The starting design was a nanobody that met its target, the halobacterial L-amino acid N-acyltransferase YncA, mainly through its three CDR loops. Structures and effects on binding alike came from computation, not experiment.

Target: MIRNAREDDFPGIRTTVQESWIATYSDYLGTDTVRTHVTSNEFYHSEELKERLADSEGVVLVVDDDAAGIIGYLYLTWDTTASSYLDANEADLRHIYLHPDYYGEGIGTRLLERGLKTLPESIDRVKVLFHPKNDGARAFYAAKNFESSGLLDLDPSKVGMPSSNVDPPEMYVRDLRENPP

Starting nanobody, numbered sequentially rather than by an antibody scheme: QVQLVESGGGLVQAGGSLRLSCAASRRIDSRWTMAWFRQAPGKEREFVAKIIWMPGLTTYGDSVKGRFTISRDKGKNTVYLQMDSLKPEDTAVYYCAAFDFPSFSTSPGAFEYWGQGTQVTVSS

Structure prediction before any mutation:
């Protein structure tokens, strides 16, 4: 069941995010590094969930399975102060996580589409960032009518240095006027 | 738009310690990467340390490993650089940097927001 998150969902959300990080980032960082990180007391702290729930220009959804508990988590925001790359009339798909045991069952699609339906009518575009080596994310967003907007291009003049050896995140964008949920 | 404000710089004798602070003007969550860079006169900006906002994933430049420690205070949206066993070659302007994404790079080009810097001078 997809529903609005509550504060008492935090342990299930944390577990889901932990397992998703292990599945996603172990190839980039090494399995031992990722497991040490996600089992840290500081990983995905309950105060972060409280802050997201208090975001009056955001939505937090969970997938609550009768048998397994929380297996999915989504945070969308259209608060331009919460995301550094949003313009007016845009939303940021800031988090979408699914427990890896539930991949390939259409649950991620239903979670995303349900989140998109909560957006105000004034929101025309949804942006998402992901690591360029994350082929699974790329395939998922492409299948959900997101299109590549290229790698996020940082302005080198602001940093006083030429860009080199950087793997910037990749941005995909869904135009909600052409591709409504 | 994020503003970053460094503080805690100053003059210190070799072997001494300083703690730098960098306060962010908005909420920083687990996804952000925060970093310290430094620049001595006539040199390029050098990576010092970074932390993905979650505390288990820190990286240090070779010249400061074992002497400097990056940490954070979630309640204040603040990153710290504890600098111990300071040497004259640590003399530089220290810059706080940030990016709204988990960064695995130590390049200045991986960071979008920068503070104005704080001077650290280590006398012999």
């Amino acid at each position: 069941m997809i529903r609005n998150a509550r504060e008492d969902d935090f342990p299930g959300i944390r577990t889901t995010v932990q397992e998703s990080w292990i599945a996603t980032y172990s190839d980039y960082l090494g399995t031992d590094t990722v497991r040490t990180h996600v089992t840290s007391n500081e990983f995905y702290h309950s105060e972060e969930l409280k802050e997201r729930l208090a975001d009056s220009e955001g939505v937090v959804l969970v997938v609550d399975d009768d048998a397994a508990g929380i297996i999915g988590y989504l945070y969308l925001t259209w608060d331009t102060t919460a995301s550094s790359y949003l313009d007016a009339n845009e939303a940021d798909l800031r988090h979408i996580y699914l427990h890896p045991d539930y991949y390939g069952e259409g649950i991620g699609t239903r979670l995303l589409e349900r989140g998109l339906k909560t957006l105000p009518e004034s929101i025309d575009r949804v942006k998402v960032l992901f690591h360029p080596k994350n082929d699974g994310a790329r395939a998922f967003y492409a299948a959900k009518n997101f299109e590549s907007s290229g790698l996020l291009d940082l302005d080198p003049s602001k940093v006083g240095m030429p860009s080199s050896n950087v793997d910037p995140p990749e941005m995909y964008v869904r135009d909600l006027r052409e591709n409504p949920p | 738009q994020v503003q970053l404000v460094e503080s805690g710089g100053g003059l210190v004798q070799a072997g001494g310690s300083l703690r730098l602070s960098c306060a962010a003007s908005r909420r920083i969550d687990s996804r952000w990467t925060m970093a310290w860079f430094r620049q001595a006169p006539g040199k390029e900006r050098e990576f010092v340390a970074k932390i993905i906002w979650m505390p288990g994933l820190t990286t240090y430049g070779d010249s400061v490993k074992g002497r400097f420690t990056i940490s954070r205070d979630k309640g204040k949206n603040t990153v710290y650089l504890q600098m111990d066993s300071l040497k004259p070659e640590d003399t530089a302007v220290y810059y706080c940097a940030a990016f709204d994404f988990p960064s695995f790079s130590t390049s200045p080009g991986a960071f979008e927001y920068w503070g104005q810097g704080t001077q650290v001078t280590v006398s012999s």

CDR1 formed salt bridges with the target's E51, R52 and R94, while CDR2 rested against its W21, H37 and E42. CDR3 spread aromatic rings over target residues including Y25, L129, H131 and P169. Every edit below was made in the nanobody.

The first variant was I52->L + P55->L + G109->R. I52 had no stable contact, P55 lay against the target's E42, and G109 grazed its L154, V159 and V166. The combination outperformed the start in silico and was kept. L52 remained uninvolved, L55 settled against the target's W21, H37 and F43, and R109 stretched along its K158, M161, S163 and V166, hydrogen-bonding to the M161 backbone. The larger side chains probably covered more surface, though no single edit could be credited.

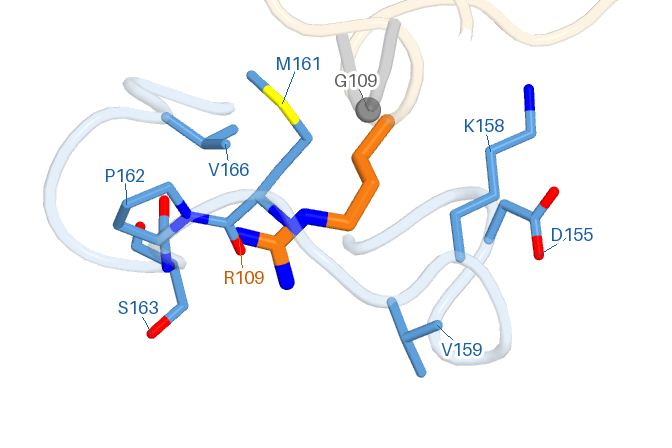
G109->R near target K158, M161, S163 and V166, with the old side chain gray, the new one orange and target residues blue. Throughout, dashed lines are the polar contacts of just the one model drawn; the text follows the consensus of the predictions, so the two can differ.

R26->M + D29->W replaced a hydrogen-bond donor to the target's T81 backbone and a salt-bridge partner of its R52 and R94. By the model, this variant was less likely to bind than the best design so far. The pose shifted, M26 found no partner, and W29 lay against the target's E47, E48 and E51. That contact apparently could not repay the lost charge pairs.

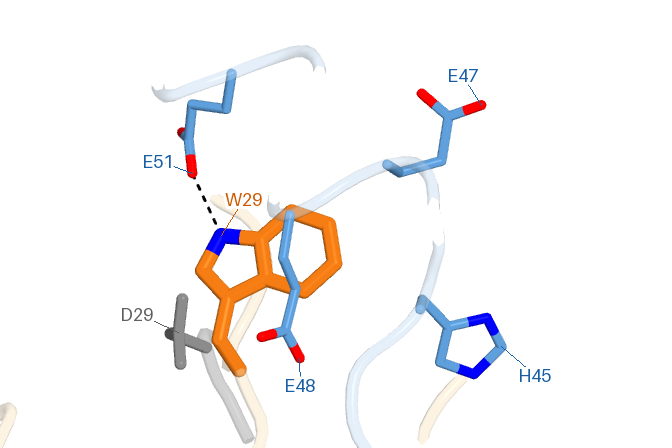
D29->W near target E47, E48 and E51, with the old binder laid onto the new pose.

S103->Y put a large ring at a CDR3 position with no lasting target contact. It was predicted to diminish binding sharply. No reliable pose emerged, so the cause could not be read from contacts.

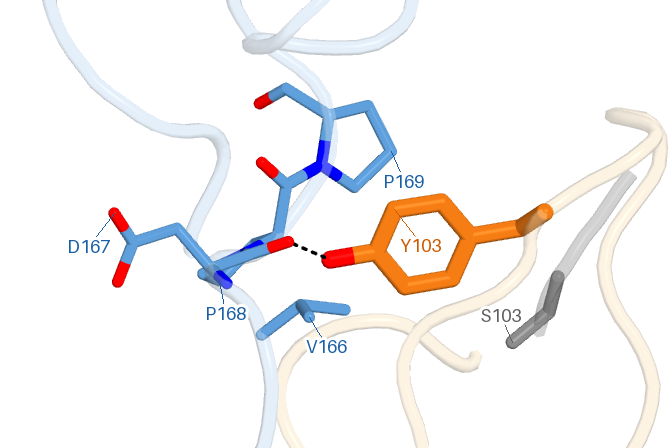
S103->Y near target V166, D167, P168 and P169.

F99->L + S103->Y paired that tyrosine with a smaller replacement for F99, which had touched the target's L152, L154 and P169. The pair was predicted to boost binding and was carried forward. L99 retained only the P169 contact, while Y103 leaned on the target's V166 and hydrogen-bonded to its backbone. Since tyrosine had fared badly with F99 present, the leucine may have made room for it.

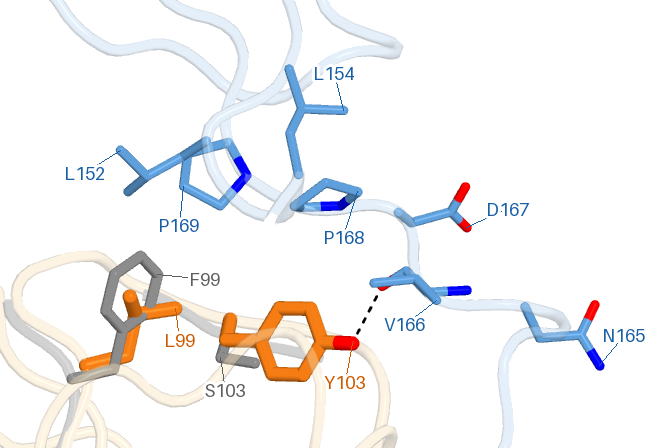
F99->L + S103->Y near target L152, L154, V166 and P169.

W32->Y shrank a CDR1 ring that only brushed the target's R94. Predicted binding was essentially unchanged, and the tryptophan stayed. Y32 made no persistent contact, suggesting that little depended on this ring.

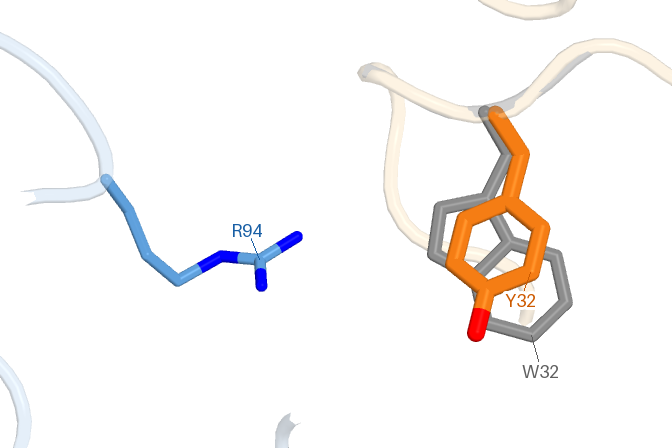
W32->Y near target R94.

In R27->H + M54->W, the arginine had formed a salt bridge with the target's E51, and the methionine had nestled among its W21, F43 and Y44. The variant underperformed badly in silico. H27 hardly reached E51, while W54 touched the target's W21, Y44, E48 and H95, and neighboring L55 and L57 each lost a contact. Either the broken charge pair or the rigid, bulky indole could have been responsible.

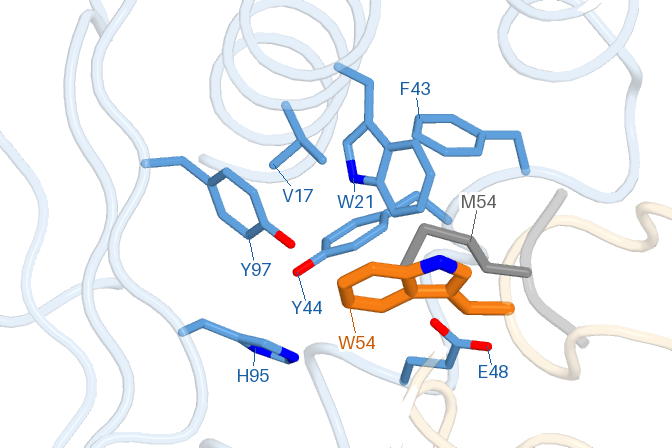
M54->W near target W21, F43, Y44, E48 and H95.

F111->M altered a residue whose backbone hydrogen-bonded to the target's K158. The model found binding about as likely as before, and the edit was not adopted. The bond survived, as would be expected of a main-chain contact.

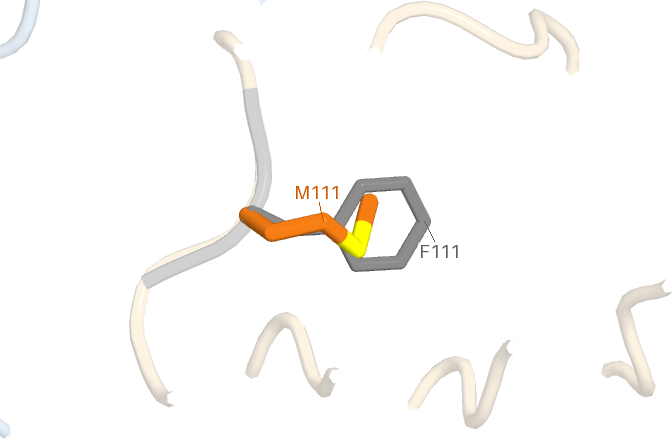
F111->M, with no target residue close enough to be drawn.

L55->V + Y103->F + R109->K trimmed the side chains facing the target's W21 patch, its V166 and its M161 loop, respectively. By the model, the result was far less likely to bind. It had no dependable pose. Though conservative, the edits sacrificed reach, a hydroxyl and a guanidinium group, any of which might have mattered.

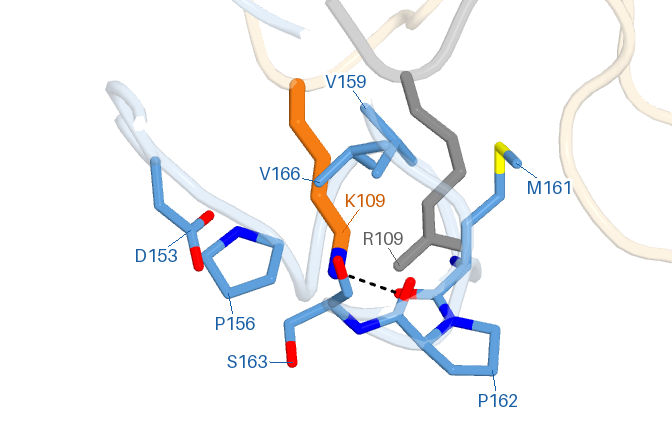
R109->K near target D153, M161, S163 and V166.

W53->L removed a CDR2 ring that had no regular contact with the target. This variant outperformed the best design so far in silico and replaced it. L53 made no contact either, but the binder's S30 gained a hydrogen bond to target E48, and its W32 and D100 gained contacts with target S84. Other contacts lapsed, including binder D29's salt bridge to target R52. The benefit was presumably indirect, perhaps through a resettling of the loops.

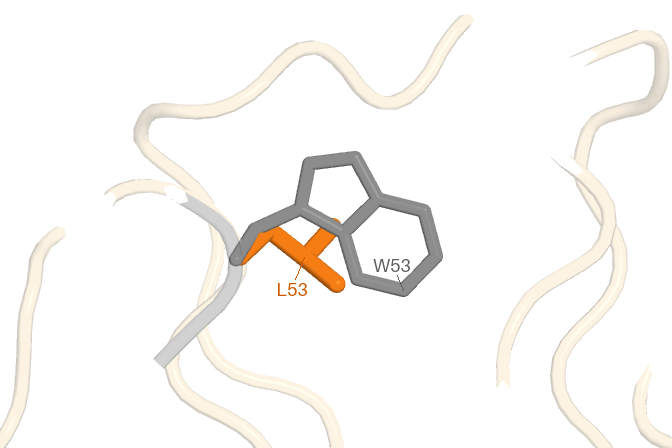
W53->L, with no target residue close enough to be drawn.

Y113->D put a carboxylate where tyrosine had rested on the target's S84 and hydrogen-bonded to its backbone. The variant performed about equally in silico and was set aside. D113 lost both contacts, but new ones may have compensated, including a salt bridge from binder E112 to target K158.

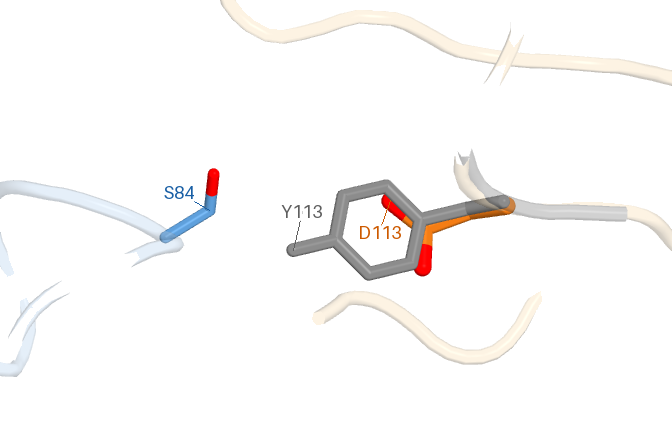
Y113->D near target S84.

R26->N shortened a side chain that hydrogen-bonded to the backbone of the target's T80 and S83. Predicted binding barely moved, and arginine was retained. N26 held no stable contact, so those bonds seemed dispensable.

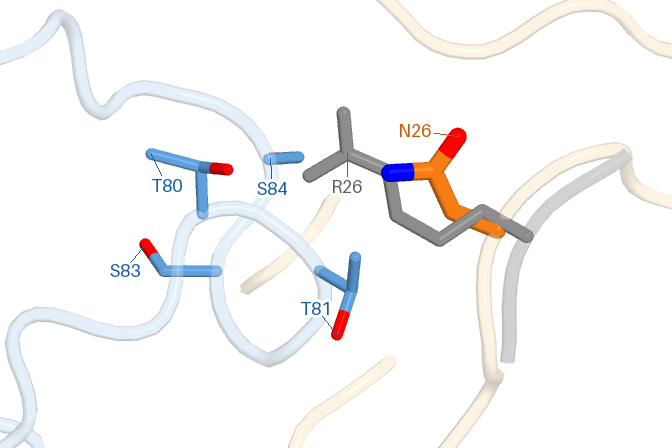
R26->N near target T80, T81, S83 and S84.

Y103->L + S105->V put aliphatic groups in place of hydrogen-bonding partners of the target's V166 and N165. The pair was predicted to diminish binding greatly. Neither new residue engaged the target, and binder S107 also lost its contact with V166. This stretch probably needed polar partners for its backbone, which hydrocarbon side chains cannot supply.

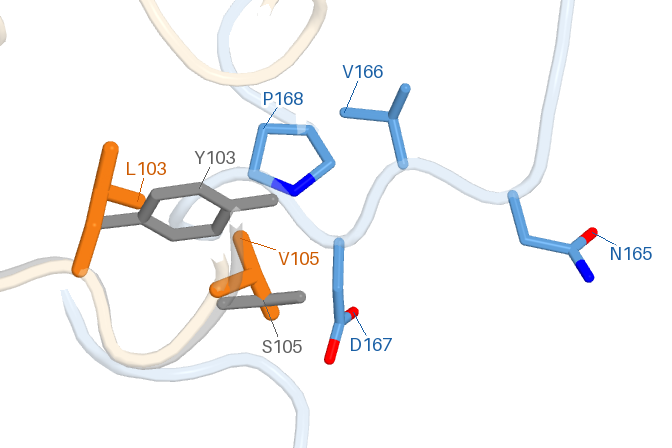
Y103->L + S105->V near target N165, V166, D167 and P168.

R31->L + D100->N + Y113->F changed a polar cluster. R31 had hydrogen-bonded to the target's Y85 and R94 backbone, despite the nearby like charge. D100 had formed a salt bridge with R94, and both D100 and Y113 had bonded to the target's S84. The variant underperformed by a wide margin in silico. L31 and F113 made only packing contacts, while N100 still hydrogen-bonded to R94 but lacked the charge. Given the earlier tolerance at 113, positions 31 and 100 were the likelier causes.

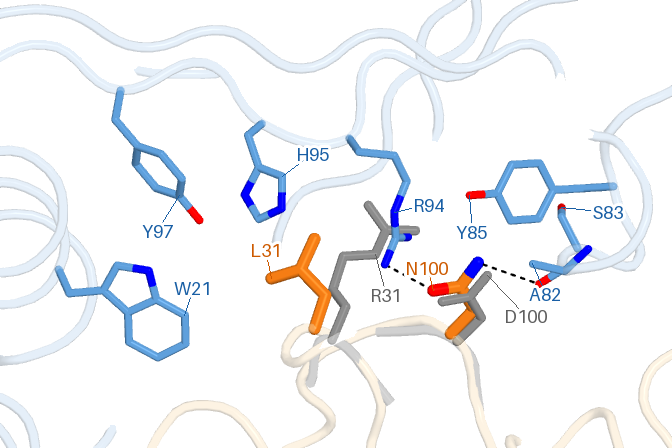
D100->N + R31->L near target A82, Y85, R94 and H95.

L55->F + E112->D enlarged the leucine lying against the target's W21, H37 and F43, and shortened a glutamate that skimmed its L152 and K158. Binding became much less likely, by the model, and no credible pose was found. The ring may have crowded the patch, but its effect was not isolated.

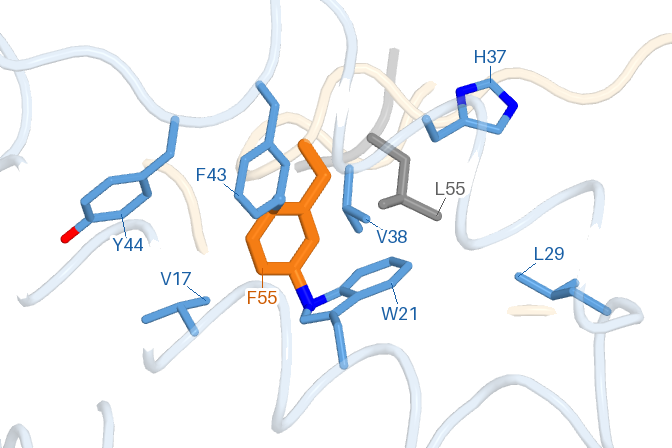
L55->F near target W21, H37, V38 and F43.

R27->E + L55->P + S105->Y reversed the charge facing the target's E51, restored proline at its W21 patch, and replaced the serine bonded to its N165. Together the edits were predicted to diminish binding severely. With no trustworthy pose, repulsion from E51, lost packing and excess bulk all remained possible explanations.

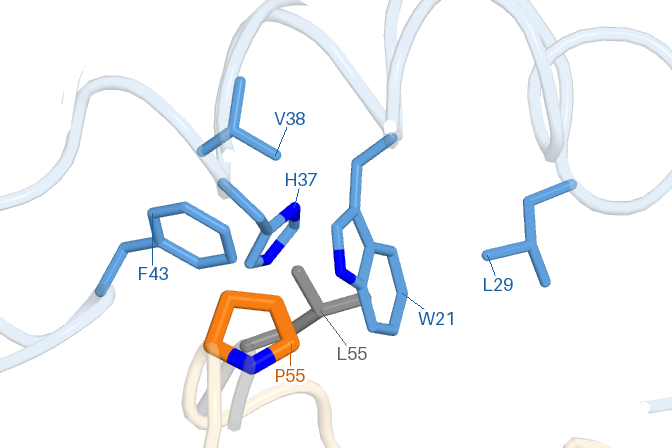
L55->P near target W21, H37 and F43, with the variant laid onto the earlier design's pose.

R26->H + A110->I exchanged the arginine bonded to the target's T80 and S83 and enlarged an alanine touching its P168. The variant fell far behind in silico. H26 rested on the target's T81 and I110 reached its L154 as well as P168, but binder Y103 lost its hold on target V166. As position 26 had tolerated asparagine, the likelier explanation was that isoleucine displaced the tyrosine.

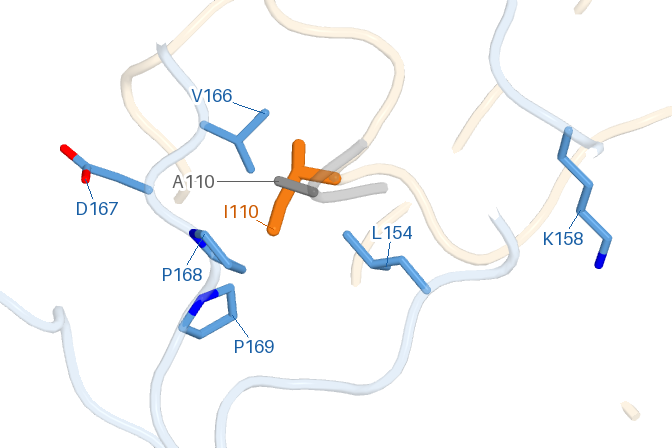
A110->I near target L154, V166, P168 and P169.

The best design overall carried I52->L + W53->L + P55->L + F99->L + S103->Y + G109->R. By the model, it was far more likely to bind than the start, and its interface was predicted with confidence.

Final nanobody: QVQLVESGGGLVQAGGSLRLSCAASRRIDSRWTMAWFRQAPGKEREFVAKILLMLGLTTYGDSVKGRFTISRDKGKNTVYLQMDSLKPEDTAVYYCAALDFPYFSTSPRAFEYWGQGTQVTVSS

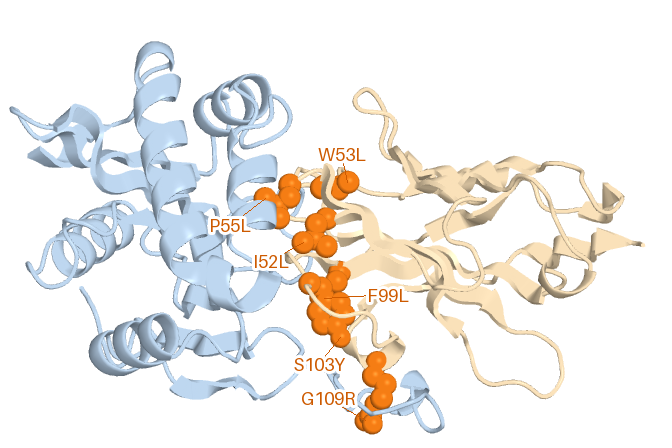
The final complex, with the target pale blue, the binder pale orange and the side chains that differ from the start as orange spheres.

For this target, the predictions favored medium-sized hydrophobic side chains, the binder's M54 and L55, against the aromatic patch around target W21 and F43, with leucine rather than tryptophan at 53. They favored binder R27 opposite target E51, and D29, R31 and D100 around target R94. Along the target's K158 to P169 stretch, they favored hydrogen-bonding Y103 and S105 and a long R109, with L99 and a small A110 apparently leaving room. The binder's F101 and F104 supplied broad aromatic contact near target H131 but were never varied, while positions 26, 32, 111 and 113 each tolerated a substitution. The predictions argued against pairing Y103 with F99 and, on evidence from combined edits, against large rings at 54 or 55, added bulk at 110, and removing the charges or hydroxyls that anchored the loops.